# An antibody against a copper chaperone, one round at a time

Look first at a histidine that sits near the start of a helix, tucked between two cysteines in a classic metal-binding motif. It belongs to our target, a copper chaperone from Dermatophilus congolensis. None of the antibodies you will meet was made or assayed, so their structures and binding effects are all computed predictions.

The target sequence: MNTTDITISGMTCGHCTSAVTSELLEVENISGVDIVLVAGGDSSVKITHEGSLDEGAVRAAVAEAGDYSVSF

The starting antibody Fv: VH: QVHLVQSGAEVKEPGSSVTVSCKASGGISSNSAISWVRQAPGQGLEWMGGIMLIDGTATSAQRFQGRVTFTADESTTTVYMDLSSLRSDDTAVYYCARSFGFRDVDLGKIYSTPFHSWGQGTLVTVSS VL: EIVMTQSPATLSLSSGERATLSCRASRSDDNFLAWYQQKPGQAPRLLIYDASNRKTGFSARFAGSGSGTEFTLTISSLQSEDSAIYYCQQQNIDTPSTFGQGTKVEIK

A model of the two together, with the target as the first chain:
Amino acid sequence: MNTTDITISGMTCGHCTSAVTSELLEVENISGVDIVLVAGGDSSVKITHEGSLDEGAVRAAVAEAGDYSVSF
Amino acid sequence: QVHLVQSGAEVKEPGSSVTVSCKASGGISSNSAISWVRQAPGQGLEWMGGIMLIDGTATSAQRFQGRVTFTADESTTTVYMDLSSLRSDDTAVYYCARSFGFRDVDLGKIYSTPFHSWGQGTLVTVSS
Amino acid sequence: EIVMTQSPATLSLSSGERATLSCRASRSDDNFLAWYQQKPGQAPRLLIYDASNRKTGFSARFAGSGSGTEFTLTISSLQSEDSAIYYCQQQNIDTPSTFGQGTKVEIK
Repeated sequence: MNTTDITISGMTCGHCTSAVTSELLEVENISGVDIVLVAGGDSSVKITHEGSLDEGAVRAAVAEAGDYSVSF
Repeated sequence: QVHLVQSGAEVKEPGSSVTVSCKASGGISSNSAISWVRQAPGQGLEWMGGIMLIDGTATSAQRFQGRVTFTADESTTTVYMDLSSLRSDDTAVYYCARSFGFRDVDLGKIYSTPFHSWGQGTLVTVSS
Repeated sequence: EIVMTQSPATLSLSSGERATLSCRASRSDDNFLAWYQQKPGQAPRLLIYDASNRKTGFSARFAGSGSGTEFTLTISSLQSEDSAIYYCQQQNIDTPSTFGQGTKVEIK
């Protein structure tokens, strides 16, 4: 198991973080998502996964949840 | 992908206790919680409580307080539900289900996701 | 405690018809509303999260909507594989997780 830390900007509430978590869990090799929400700012996100993390799949999953910025 | 595998069916006498195990595979993050939900024959789903894996903090529904205990073994990624003082209306299928907690720093609150993964269920029959 | 009330208890329809399932919360508390599908002998599967977001693996025929105290699950063209019991569930920061009593959907 590996972990990757990313930043997601623009989330404002628990509905945002729940949606992002749910969409990231749709990515096949992701098994965990831990978000510390900073409303309206840069929220830290820890992704637990097997093997390498597909940056494109992560960006696509976040885009399904809302219009947020992702930094790797 | 997390798979939850539960222990096998049990037949118990009234007044006894049962332990149902739930083993998680495929990796567990520190913010994972395992909840227990039961379903009596022909009935709906009833949330019993759950446990956070990081620190073993457990919460039980009021109607089960004093009878149910949740524990976790981090080394095996296994959660246990112990239900004591069994009676015939405890006959049910018992499910474990995984959710994720996340913290809103500004509000000082912890939220939970819905149940993304479910175990296969464990039938506990309490003879009359 | 938030009581979740589902209606109807049973919905019997012909294949291809539109199914509409209702779920009411006893109060509006910014709920995280989910829907689950349960087929006989199986565990529930998460179908809809946060009222309207469909989980991957379910047909676009499933749609969730609603807010506040009133929520709806719609199946736009009922297929035989959609026969199941559907449960709504609320989660809130300060209340126990609660489920509706279920709506059984069956094909005539």

HC and LC mark the antibody's heavy and light chains, and residues with neither label are the target's. Numbering runs sequentially along each chain rather than following an antibody scheme. In each round, a script mutated the best design so far, which I'll call the template.

## The helix face

Round 1 combined HC G27S/LC F32R, and the pair was predicted to diminish binding. It put a hydroxyl into CDR-H1 and swapped an aromatic ring in CDR-L1 for a positive charge. Neither the starting antibody nor this variant could be placed reliably on the target, so contacts offered no explanation.

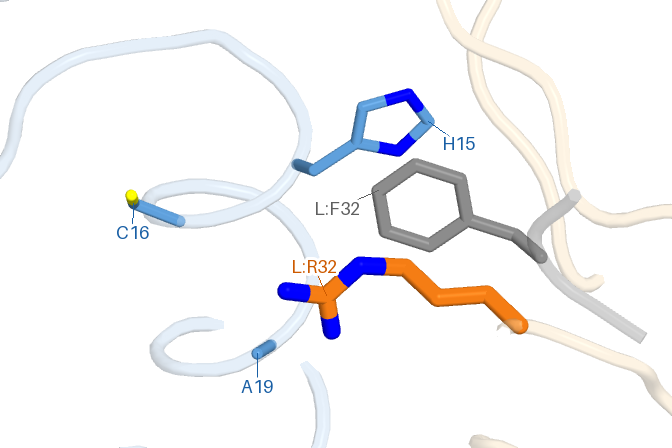
LC F32R near His15, Cys16 and Ala19, with the old binder overlaid on the new pose; in close-ups, old side chains are gray, new ones orange and target residues blue. These views use one predicted model apiece and draw its polar contacts as dashes; the text counts only contacts that most of the models share.

Next came HC T113F, which left predicted binding about the same. The new ring in CDR-H3 lay against Thr17, Ser18 and Thr21, giving us a first view of an interface along the helix. That contact was apparently not enough, and the starting antibody remained the template.

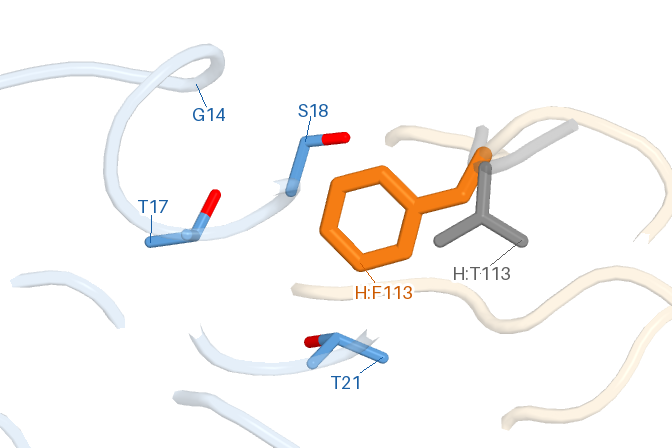
HC T113F with Gly14, Thr17, Ser18 and Thr21.

With HC G101N/D104W and LC F32V/Y49W, round 3 was predicted to bind worse. The mutations added bulk in CDR-H3 and the LC framework while shrinking a CDR-L1 side chain. The pose was as uncertain as the template's, leaving no way to apportion blame.

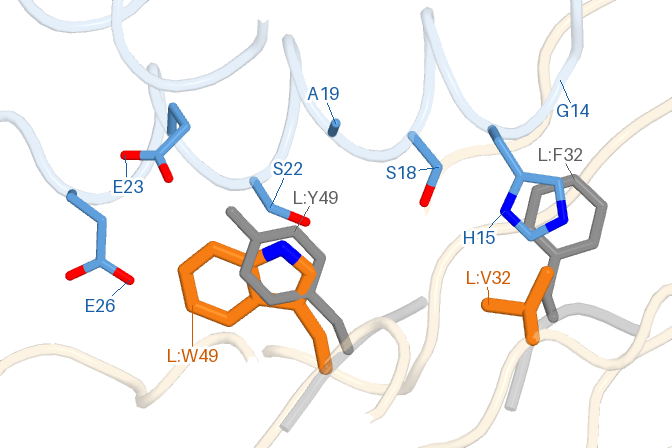
LC F32V/Y49W beside His15, Ser18, Ala19 and Ser22.

Round 4 tried HC F102Y/T113F and was predicted to bind better, becoming the template. HC Phe113 again covered Thr17, Ser18 and Thr21. HC Tyr102 nestled against Gly14, Thr17, Ile35 and Leu37, and hydrogen-bonded to the Gly14 backbone.

Why might tyrosine suit this spot? Glycine leaves its backbone exposed, so a ring can come close and bring a hydroxyl within reach. Since T113F alone had made little difference, I'd infer that the tyrosine mattered, although it may have needed the phenylalanine alongside it.

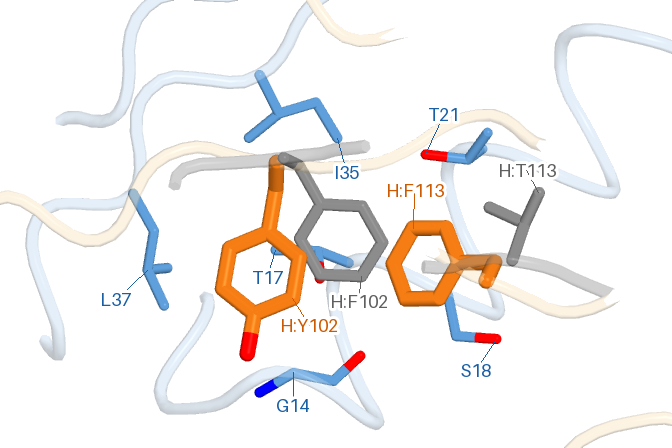
HC F102Y/T113F among Gly14, Thr17, Ser18, Thr21, Ile35 and Leu37.

## Between helix and strand

In round 5, HC F100Y brought no real change in predicted binding and was not kept. Like the phenylalanine, the tyrosine rested on Thr21, Leu25 and Gly32, and it added a hydrogen bond to the Ser31 backbone. A buried hydroxyl gives up its bonds to water, so perhaps this one only broke even.

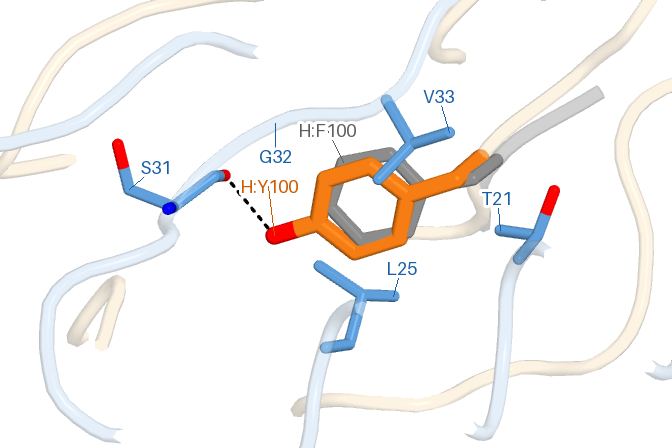
HC F100Y beside Thr21, Leu25, Ser31 and Gly32.

HC F100L/R103T, in round 6, was predicted to boost binding and took over as the template. HC Leu100 kept the contacts with Thr21 and Leu25 but let go of Gly32. HC Thr103 no longer leaned on Val36 any differently from the arginine, and it preserved the backbone hydrogen bonds with Ile35 and Leu37. This pairing, like that between sheet strands, needs no particular side chain.

Nearby, the HC Gly27 backbone and HC Arg98 gained hydrogen bonds to Ser31, and HC Asn31 gained one to the Val33 backbone. HC Ser29 and HC Asn31 lost theirs to Asp34. The heavy chain seemed to have resettled along the strand, though neither mutation can be credited separately.

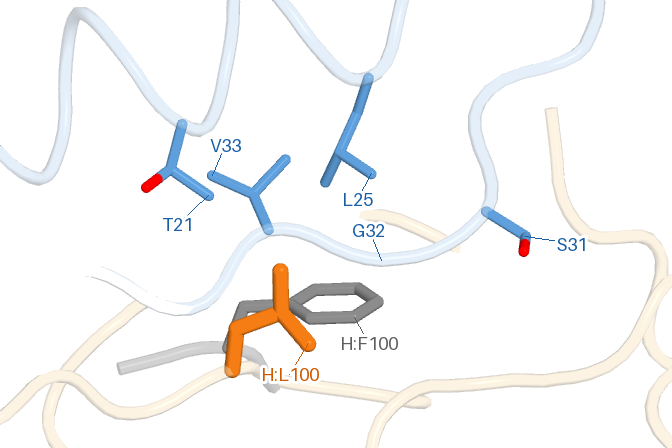
HC F100L with Thr21, Leu25, Gly32 and Val33.

For round 7 the mutations were HC L100I/D104I, and the variant was predicted to bind far worse. HC Leu100 had sat on Thr21 and Leu25, while HC Asp104 had only grazed Leu37. Now the antibody had no dependable placement. Isoleucine branches right next to the backbone, so either substitution might have strained the loop.

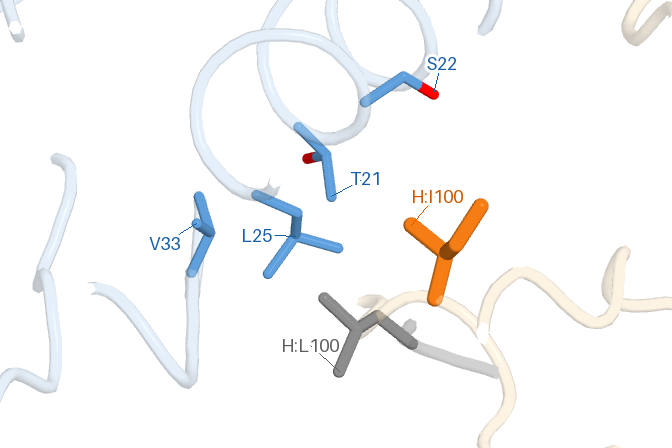
HC L100I overlaid on the template's pose, near Thr21, Ser22, Leu25 and Val33.

## Around Ser31 and His15

Round 8, HC R98K/LC F32Y, was predicted to diminish binding sharply. In the template, HC Arg98 hydrogen-bonded to the Ser31 backbone and LC Phe32 covered Gly14 and His15. The variant's pose was unresolved. Both swaps look conservative, but lysine lacks arginine's reach and flat array of donors, and tyrosine adds a hydroxyl that must be accommodated.

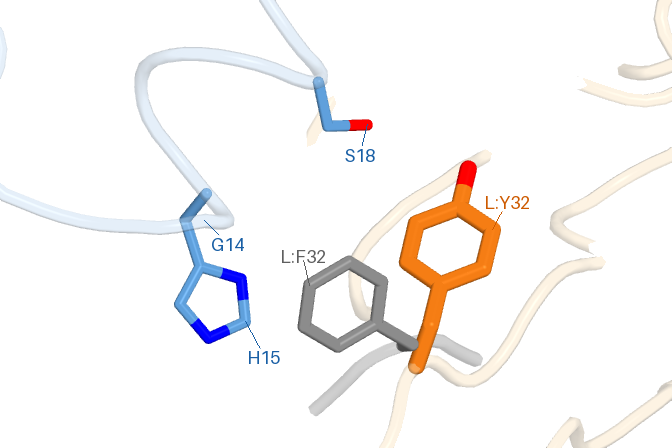
LC F32Y overlaid on the template's pose, by Gly14, His15 and Ser18.

Then came HC S29L/Y102E/F113S with LC N53Y, predicted to bind much worse. No trustworthy complex emerged. HC Ser29 had touched Gly32 and LC Asn53 had brushed Ala19, whereas HC Tyr102 and HC Phe113 had together spanned the helix from Gly14 to Thr21. Trading those rings for a charge and a small polar group was the likeliest cause.

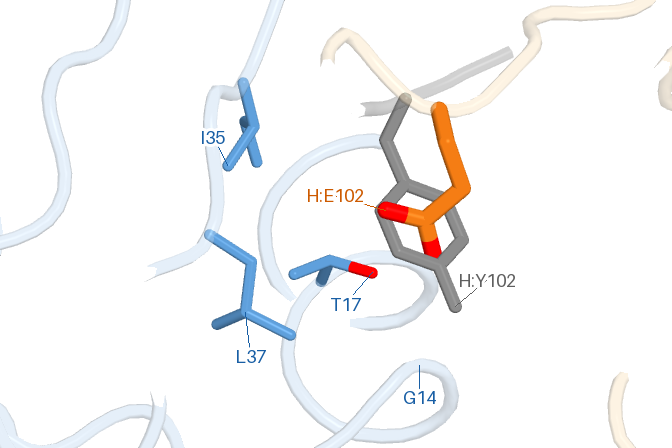
HC Y102E overlaid on the template's pose, among Gly14, Thr17, Ile35 and Leu37.

Predicted binding held level in round 10, with HC G27L/LC F32W, so the template stayed. HC Leu27 kept the backbone bond to Ser31 and reached Met1. LC Trp32 covered Gly14 and His15 as before and extended to Ser18. The LC Asp30 backbone gained a bond to His15, while the HC Gly26 backbone lost one to Ser31. There was evidently room for a larger ring, which suggests that bulk at LC position 32 was not the trouble in round 8.

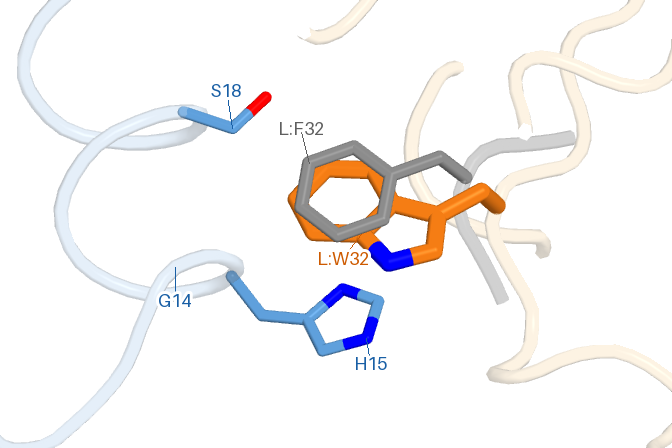
LC F32W with Gly14, His15 and Ser18.

Round 11 made HC R98E/Y102M/H116Y and LC F32L, a combination predicted to diminish binding greatly. It reversed the charge facing the Ser31 backbone and removed both rings from around Gly14. It also replaced HC His116, which had hydrogen-bonded to Ser22 and touched Leu25. Any of these could explain why the variant found no clear position on the target.

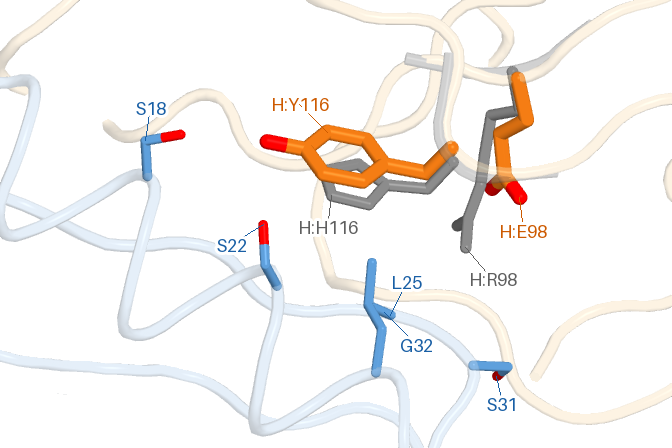
HC R98E/H116Y overlaid on the template's pose, near Ser22, Leu25, Ser31 and Gly32.

## Along the helix toward Glu26

The variant in round 12, HC L100R/F113K, was predicted to bind far worse. The original side chains had made nonpolar contacts with Thr17, Ser18, Thr21 and Leu25, and no convincing pose survived their replacement. The target is acidic overall, but this patch is uncharged and probably offered the positive groups no partner.

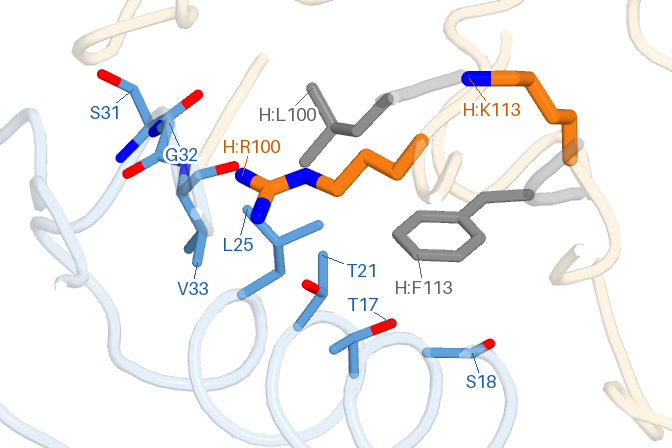
HC L100R/F113K overlaid on the template's pose, beside Thr17, Ser18, Thr21 and Leu25.

Round 13 changed only HC D106E, which was predicted to boost binding and entered the template. Neither the aspartate nor the longer glutamate made lasting contact with the target. Elsewhere, the LC Thr56 backbone gained a hydrogen bond to Glu26. An indirect effect through loop shape is plausible, but the contacts don't settle it.

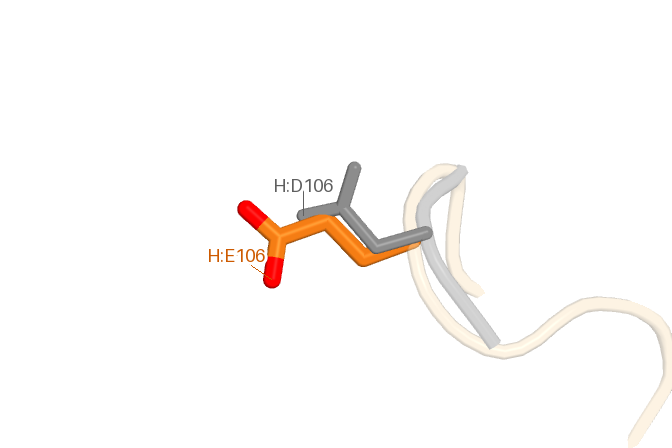
HC D106E, with no target residue close enough to be drawn.

HC L100D/LC K55A followed in round 14 and was predicted to bind much worse, with its placement left in doubt. A carboxylate replaced the leucine that had faced Thr21 and Leu25, and alanine erased the salt bridge from LC Lys55 to Glu26. Either could have been costly.

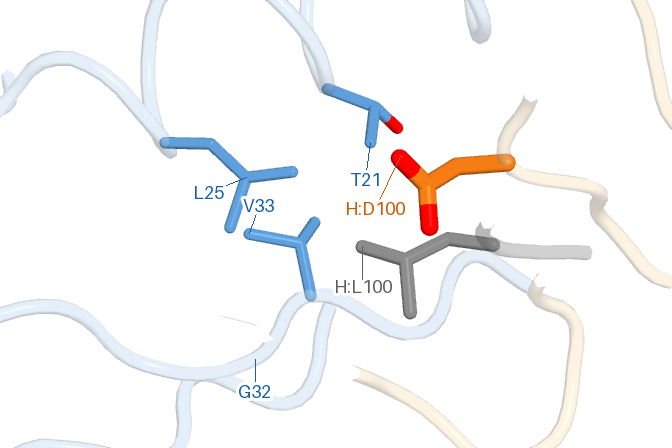
HC L100D near Thr21, Leu25, Gly32 and Val33.

A steep drop in binding was predicted for round 15's HC G27A/LC Y49K. HC Gly27 had only skimmed Met1 and Ser31, while LC Tyr49 had rested on Ser22 and hydrogen-bonded to Glu23. The variant could not be positioned with any certainty. Because HC position 27 had accepted leucine in round 10, I'd suspect the lost tyrosine, even though lysine might seem a natural partner for Glu23.

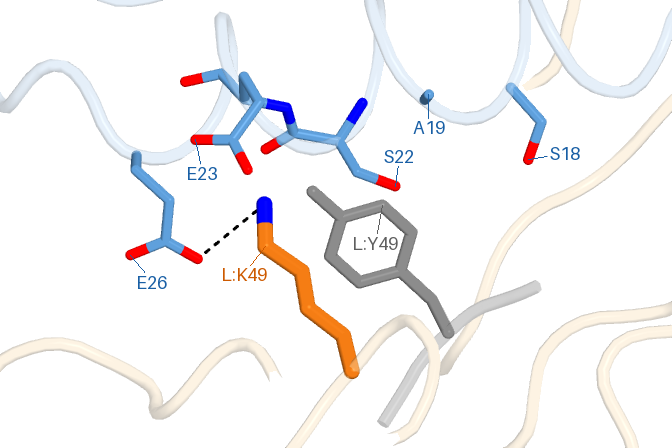
LC Y49K near Ser18, Ala19, Ser22, Glu23 and Glu26.

## The strand and the rim of the site

Round 16 paired HC S29R/LC D30V and was predicted to diminish binding severely. HC Ser29 had lightly touched Gly32, Val33 and Thr48, where arginine may have been too large. Valine could not replace the LC Asp30 side chain as a hydrogen-bond partner for His15. With no reliable structure for the variant, both explanations remained guesses.

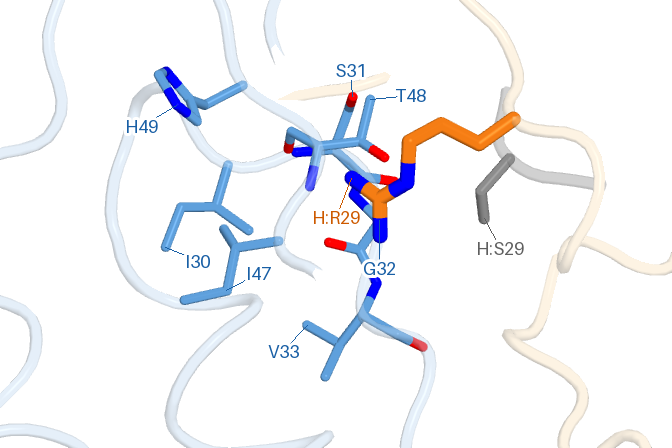
HC S29R overlaid on the template's pose, near Ser31, Gly32, Val33 and Thr48.

With HC L100F/V105G, round 17 was predicted to bind worse. HC Phe100 touched Thr21 and Leu25 just as leucine had. HC Gly105 kept the backbone pairing with Leu37 but lost valine's contact with Val38.

The backbones of HC Ser30 and HC Asn31 gained bonds to Asp34, while the bonds from HC Asn31 to Val33, HC Arg98 to Ser31 and LC Tyr49 to Glu23 disappeared. That partly reversed the shift in round 6, hinting that the ring at HC position 100 was responsible, although glycine's flexibility could also have hurt.

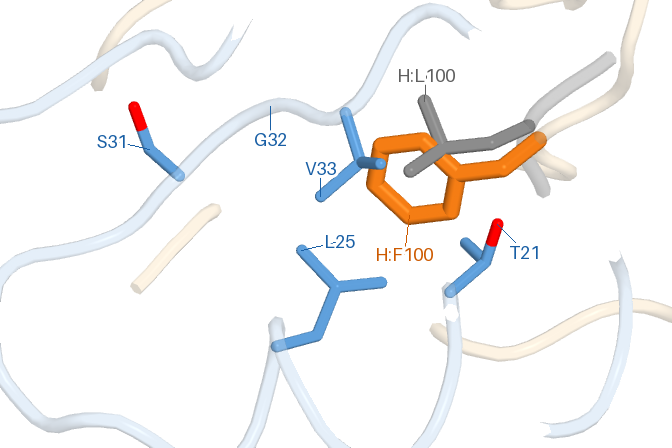
HC L100F beside Thr21, Leu25, Ser31, Gly32 and Val33.

In round 18, HC M52I/V105A/H116N with LC P96I was predicted to bind far better and became the template. HC position 52 and LC position 96 stayed clear of the target before and after. HC Ala105 kept the backbone pairing with Leu37 while giving up Val38, and HC Asn116 merely brushed Leu25, where histidine had pressed on both it and Ser22.

Around them, HC Gln1 gained a backbone bond with Ile30, HC Phe113 shifted from Thr17 toward Ser22, and LC Tyr49 reached Ser18 while losing its bond to Glu23. HC Leu100 slipped off Thr21. Smaller side chains may have let the antibody seat differently, but the contacts don't fully explain so large a gain, and no mutation was isolated.

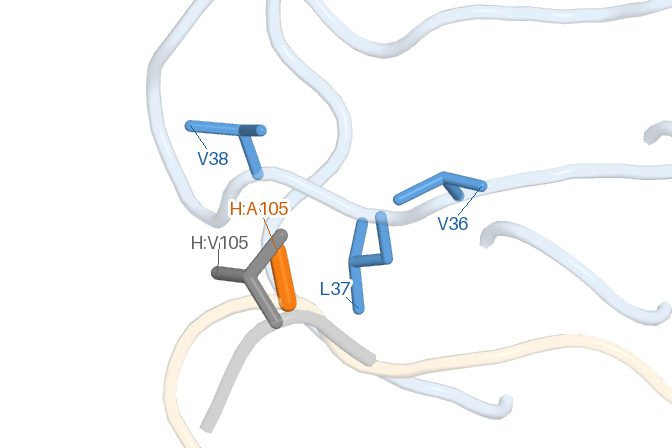
HC V105A alongside Val36, Leu37 and Val38.

## What this target wants from a binder

That last template was the best overall, with a well-defined modelled interface, and it was predicted to bind far better than the start. It carried HC M52I/F100L/F102Y/R103T/V105A/D106E/T113F/H116N and LC P96I.

The final sequence: VH: QVHLVQSGAEVKEPGSSVTVSCKASGGISSNSAISWVRQAPGQGLEWMGGIILIDGTATSAQRFQGRVTFTADESTTTVYMDLSSLRSDDTAVYYCARSLGYTDAELGKIYSFPFNSWGQGTLVTVSS VL: EIVMTQSPATLSLSSGERATLSCRASRSDDNFLAWYQQKPGQAPRLLIYDASNRKTGFSARFAGSGSGTEFTLTISSLQSEDSAIYYCQQQNIDTISTFGQGTKVEIK

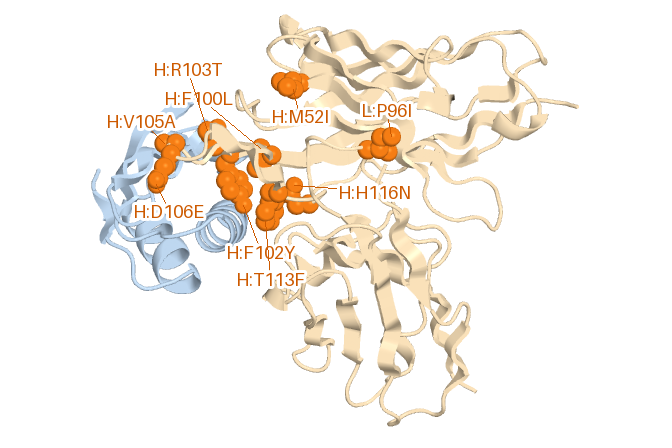
The whole final complex, with the target pale blue, the binder pale orange and side chains that differ from the start as orange spheres.

The predictions favored aromatic rings along the helix. HC Tyr102 covered Gly14, Thr17 and Ile35 and hydrogen-bonded to Gly14, Thr17 and Ser18. HC Phe113 lay over Ser18, Thr21 and Ser22, and LC Tyr49 over Ser18, Ala19 and Ser22. LC Phe32 covered Gly14 and His15, with HC Tyr111 also at Gly14. Polar partners completed this face: LC Asp30 and LC Asp50 at His15, and a positive LC Lys55 at Glu26.

Along the strand, the predictions favored bonds to the target's backbone. HC Thr103 and HC Ala105 paired with it at Ile35 and Leu37, where small side chains sufficed. HC Arg98 and HC Asn31 reached it at Ser31 and Val33, and HC Gln1 held the preceding loop at Glu28 and Ile30. The best designs also kept leucine at HC position 100 and glutamate at HC position 106.

What the predictions disfavored came from combined mutations, so take it as a pattern. Avoid charges against the neutral patch around Thr21 and Leu25, large side chains at HC position 29, and the loss of the helix-facing rings, HC Arg98 or the partners of His15 and Glu26.